# Mutating a nanobody against a DUF1858 protein

The target is a DUF1858 domain-containing protein from Lactobacillales: MIQLDINAKLYDLATEHPEIIDLMDDLGFHEIKMPGMLQTAGRMATIPMGAKMKHIDWDKIVIAFAEAGFEFSNQKVEE

The starting nanobody, numbered sequentially along its chain: EVQLLESGGGLVQAGDSLRLSCAASGRTSSIALMGWFRQAPGKEREFVAAIEVSSGNTYYADSVKGRFTISRDNAKNTVYLQMNSLKPEDTAIYYCAAVSVYRDDYDGSPKLGLYWGQGTQVTVSS

Every structure and outcome here comes from computation, and none has been measured in the laboratory.

## L112A/L114S

We begin in the nanobody's CDR3. L112 lies against target E31, M53 and K54, with a backbone hydrogen bond to E31, while L114 covers target G36, M37 and T40.

The variant ranks far below its parent, the starting design, and has no reliable predicted placement. Small side chains probably leave this methionine-rich surface uncovered, though we cannot separate the two mutations.

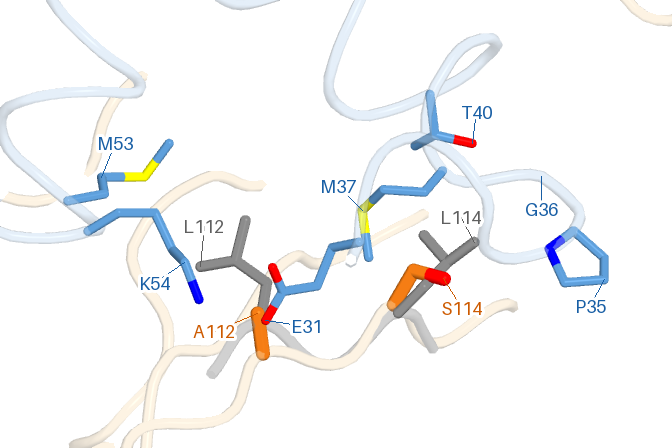
L112A/L114S overlaid on the parent's pose near target E31, M37, T40 and M53, with old side chains gray, new ones orange and target residues blue. The close-ups each come from a single predicted structure, whose polar contacts are dashed; the text counts only contacts that most of the models share.

## A32L/Y59R

In CDR1, A32 only grazes target M53. In CDR2, Y59 rests against target K9.

This pair scores about level with the parent, which we keep. L32 now reaches M53, and R59 still touches K9 but brings positive charges together. A gain and a penalty may be cancelling.

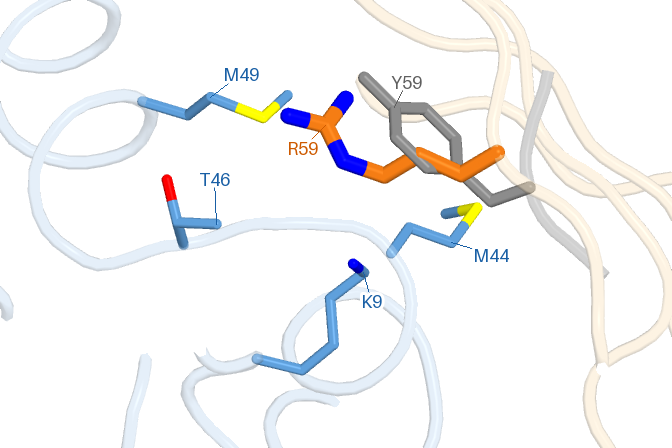
Y59R beside target K9, M44 and M49.

## A32W/P110N

Again we change A32, at the edge of target M53, now along with P110, which contacts target K54 and H55 and hydrogen-bonds to K54 through its backbone.

The ranking hardly moves, so the parent stays. W32 spreads over target A41, A45 and M53. N110 keeps the backbone bond and adds hydrogen bonds to H55 and the M53 backbone. Other contacts rearrange, with binder F47 leaving target M44. Added contacts evidently need not improve a design.

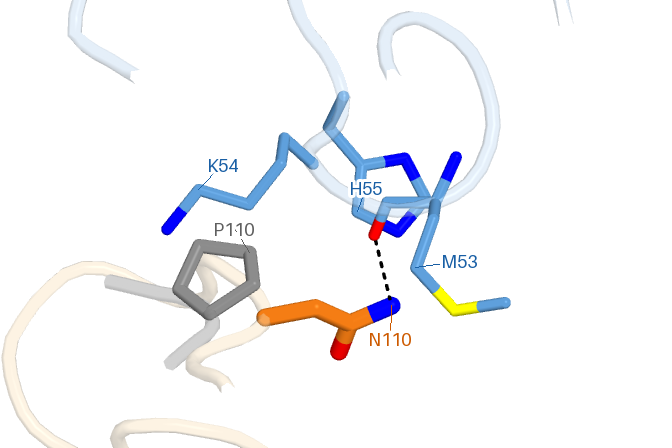
P110N with target M53, K54 and H55.

## L112I/L114P

We return to the CDR3 leucines, L112 against target E31, M53 and K54, and L114 against G36, M37 and T40.

The result falls far below the parent, and its position on the target is uncertain. Both replacements are nonpolar, but isoleucine branches near the backbone and proline restricts it, so either could distort the loop.

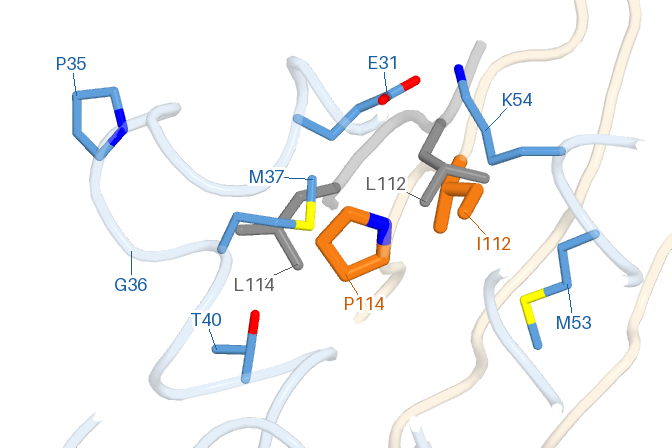
L112I/L114P near target E31, M37, T40 and M53.

## A50F/L112N

A50, in CDR2, touches target M44, while L112 sits among target E31, M53 and K54.

Together these mutations rank far lower, with no dependable model of the complex. Phenylalanine may crowd M44, or the short, polar asparagine may be a poor substitute for leucine beside M53.

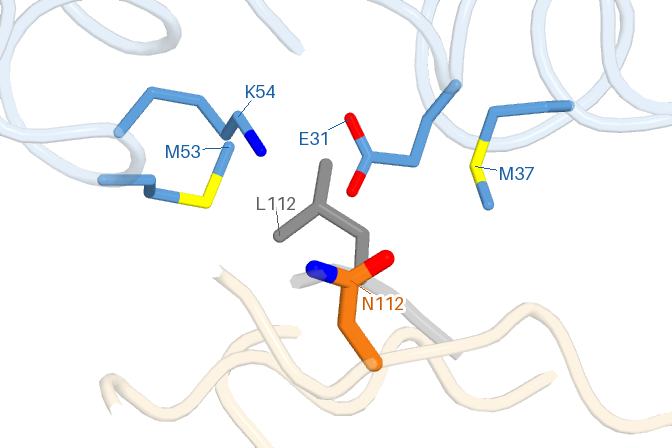
L112N overlaid on the parent's pose, with target E31, M37, M53 and K54.

## L33A/E52L

Here CDR1's L33 leans on target M44, and CDR2's E52 on target M49.

The variant scores far below the parent and cannot be placed with confidence. Losing leucine's reach toward methionine is a plausible cause, although E52L may contribute.

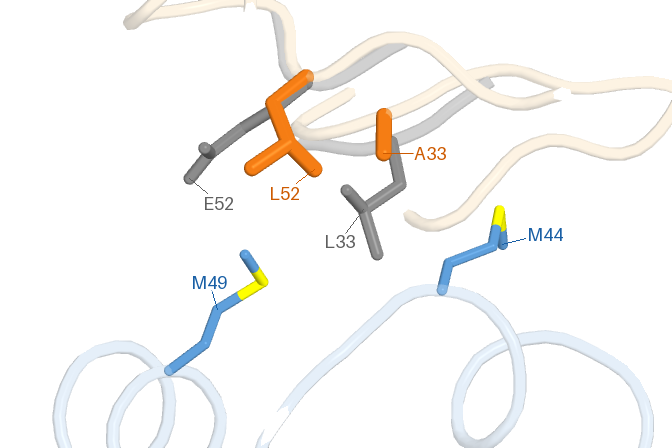
L33A/E52L overlaid on the parent's pose, with target M44 and M49.

## Y59Q/P110F/K111R

Y59 contacts target K9, P110 lies against target K54 and H55, and K111 holds its positive charge near that same K54.

This combination ranks higher and becomes the parent. Q59 and F110 preserve their predecessors' contacts, while R111 only brushes target E31 and K54. Reduced repulsion could help, as could a broad aromatic face against K54 and H55, but no single mutation can take the credit.

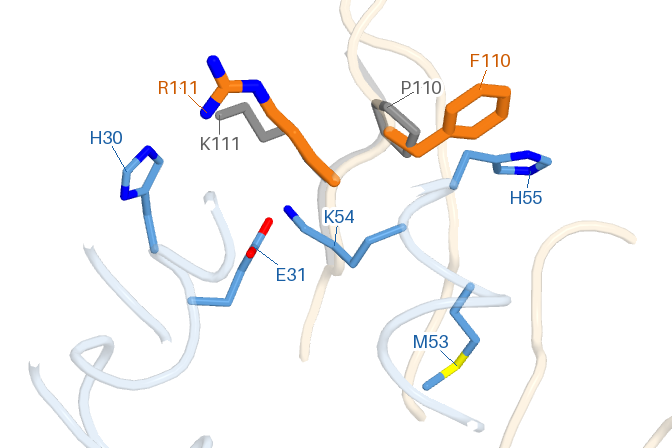
P110F/K111R with target E31, M53, K54 and H55.

## L33G/F110L

In the new parent, L33 touches target M49 and M53, and F110 meets target K54 and H55.

The ranking drops far lower, and no convincing pose emerges. Glycine removes a hydrophobic side chain and may loosen CDR1, while losing the ring at 110 could add to the cost.

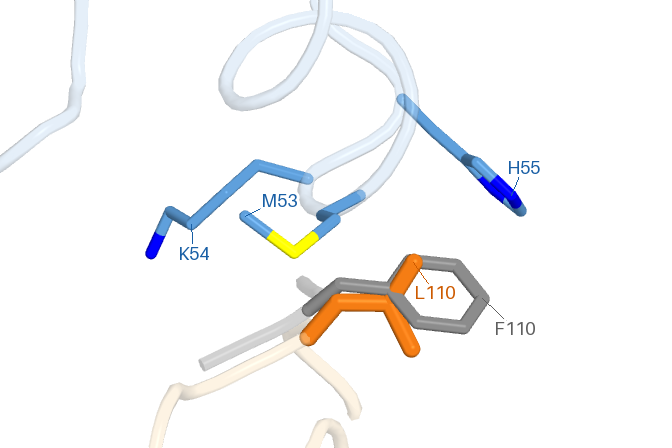
F110L beside target M53, K54 and H55.

## Q59H/L114T

Q59 lies alongside target K9, and L114 over target M37 and T40.

The variant roughly ties with the parent and is not carried forward. H59 touches target M49 instead, T114 holds leucine's contacts, and binder R45 gains a backbone hydrogen bond to target R43. Position 114 seems to tolerate a smaller residue, perhaps because threonine still offers a methyl group.

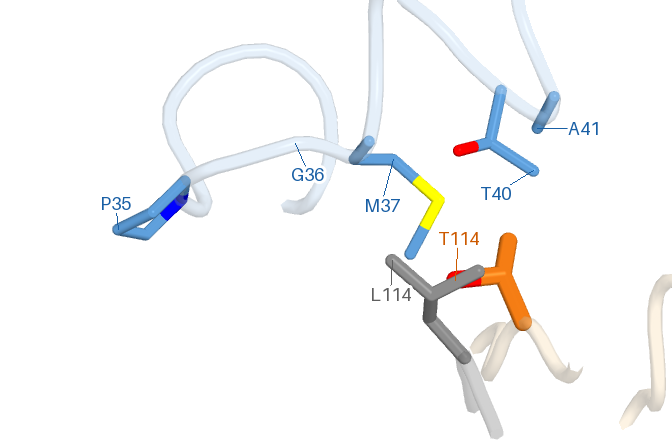
L114T near target G36, M37 and T40.

## L33A/F110L

Once more we mutate L33, against target M49 and M53, and F110, against target K54 and H55.

This variant lands far below the parent. L110 retains the contacts of phenylalanine, but A33 scarcely reaches target M44 and M49. That points toward lost packing at 33, consistent with the earlier truncations, though none changes 33 alone.

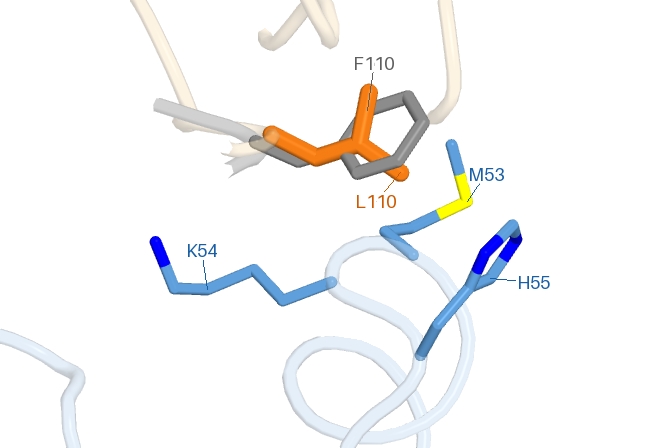
F110L with target M53, K54 and H55.

## L33F/L114F

Now two leucines become aromatic: L33, which contacts target M49 and M53, and L114, which contacts target M37 and T40.

The pair ranks lower. F114 keeps the same partners and F33 meets target M44 and M53, but binder A50, E52 and Q59 lose their respective contacts with target M44, M49 and K9. The extra bulk may prop CDR2 away from the surface.

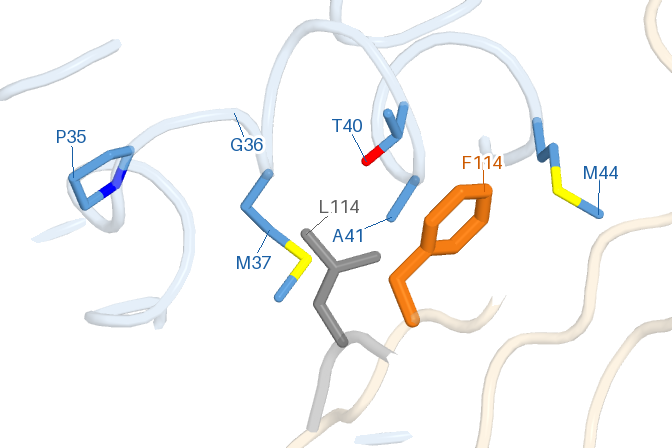
L114F among target M37, T40, A41 and M44.

## A50I/S109T

A50 offers just a methyl group to target M44, and S109, in CDR3, has no lasting target contact.

Scoring above the parent, this variant takes its place. I50 touches target R43 and M44, and T109 reaches target K54 and H55. The pose shifts: Q59 hydrogen-bonds to the backbone of target R43, F110 forms a backbone-to-backbone bond with target M53, and V99 meets target M37. Meanwhile E52 leaves target M49, Q59 leaves K9, and F110 stops packing against K54. Modestly larger side chains may favor this new seating.

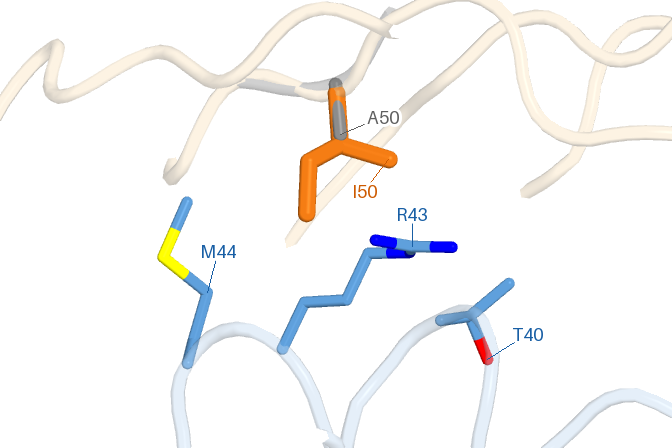
A50I near target T40, R43 and M44, with the old binder overlaid on the new pose.

## E52D/D107P

E52 now rests on target M44, while CDR3's D107 only skims target H55.

The variant ranks higher, and we carry both mutations forward. D52 makes only glancing contact with M44, P107 has no stable partner, and I50 leaves target R43 and M44, now resting on T40. The contacts do not explain the gain, though proline might stiffen CDR3 in a useful shape.

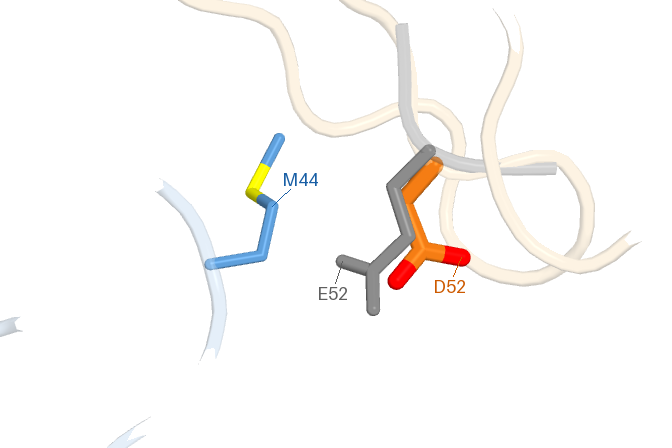
E52D beside target M44.

## V99L/R111H

Within CDR3, V99 sits against target A41, and R111 lightly touches target E31 and K54.

These mutations score far below the parent. L99 adds target M37, and H111 makes no persistent contact. Elsewhere, binder L33, I50 and T109 lose target A41, T40 and H55, respectively. The longer side chain at 99 may disturb the surrounding fit, but histidine could share the blame.

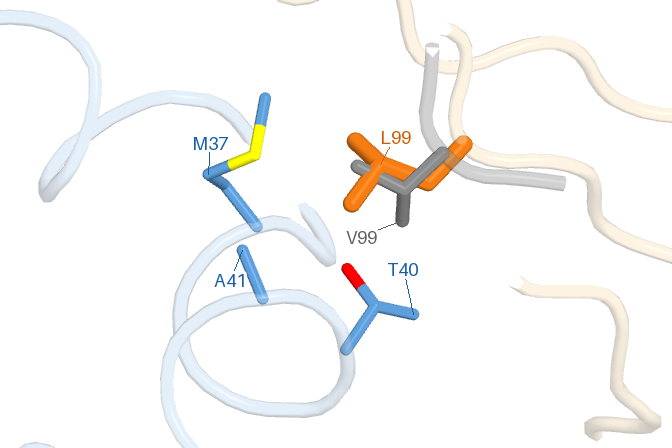
V99L with target M37, T40 and A41.

## I50Y/T58Y

In CDR2, I50 contacts target T40, and T58 just grazes target M44.

The double tyrosine ranks far lower. Y50 reaches target K9, M44 and M49 and hydrogen-bonds to the M44 backbone, while Y58 finds no steady partner. The pose moves, creating some contacts but breaking the bond from Q59 to target R43 and separating L33 from target A41. As with A50F, a ring at 50 may be too large for the existing fit.

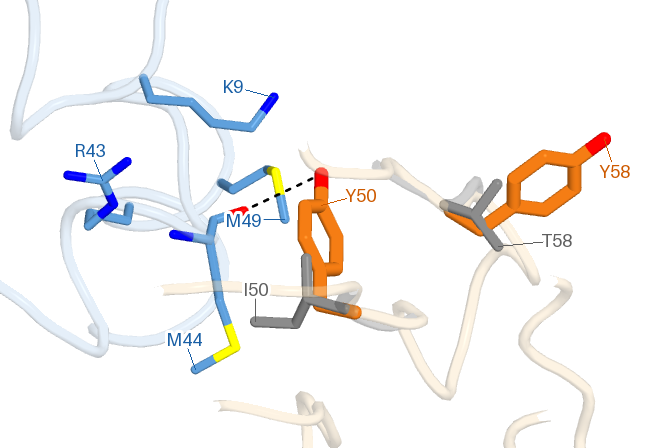
I50Y/T58Y near target K9, R43, M44 and M49, with the old binder overlaid on the new pose.

## Y106H/L112Q

Y106 sits at the fringe of target H55. L112 nestles against target E31, M37 and M53, with its backbone bonded to E31.

The variant scores below the parent. H106 has no consistent contact, while Q112 keeps leucine's partners and the backbone bond. A polar amide probably suits the methionines less well, although Y106H may also matter.

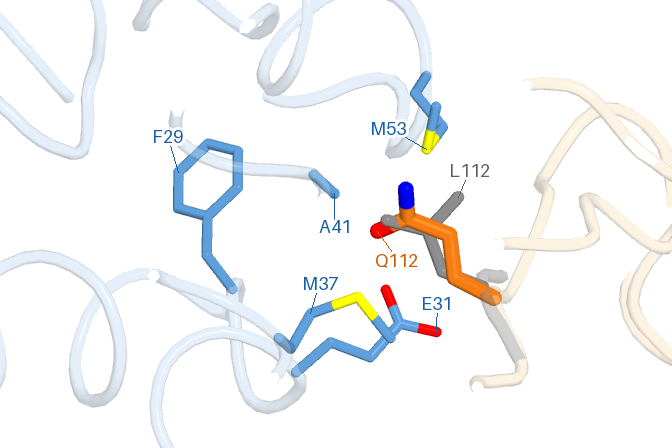
L112Q among target F29, E31, M37 and M53.

## The design with A50I/E52D/Y59Q/D107P/S109T/P110F/K111R

The best design ranks far above the start and has a confidently predicted interface.

Its sequence is: EVQLLESGGGLVQAGDSLRLSCAASGRTSSIALMGWFRQAPGKEREFVAIIDVSSGNTQYADSVKGRFTISRDNAKNTVYLQMNSLKPEDTAIYYCAAVSVYRDDYPGTFRLGLYWGQGTQVTVSS

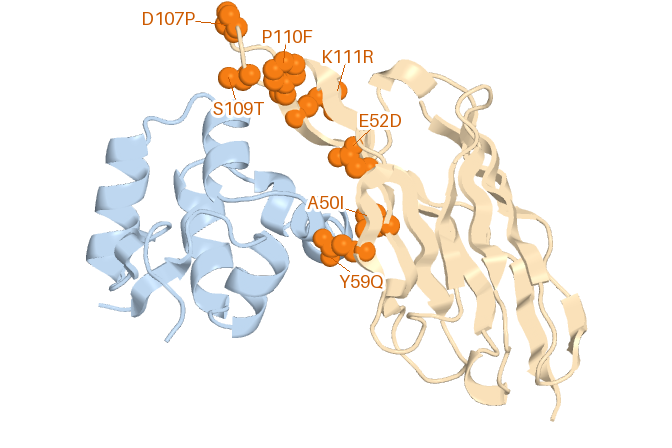
The final complex, with the target pale blue, the binder pale orange and side chains that differ from the start as orange spheres.

So what does this target want? The predictions favor medium-sized hydrophobic side chains on its methionine-rich face. Binder L33 covers target A41 and M44, L112 meets E31, M37 and M53, and L114 covers G36, M37 and T40, where threonine also appears tolerable. Binder I50 and V99 fit against target T40 and A41, while framework F37 supports target Q39 and T40, and F47 supports R43.

Around that core, the models favor hydrogen bonds involving backbone: binder Q59 to target R43, F110 to M53 and K54, and L112 to E31. T109 lies against target K54 and H55. D52, P107 and R111 accompany gains despite little direct contact.

The predictions disfavor variants that shrink 33, replace leucine at 112, put serine or proline at 114, or add bulk through rings at 50, phenylalanines at both 33 and 114, or leucine at 99. Because the mutations come in combinations, each preference remains an inference, but a matching shape appears to matter more than extra contacts.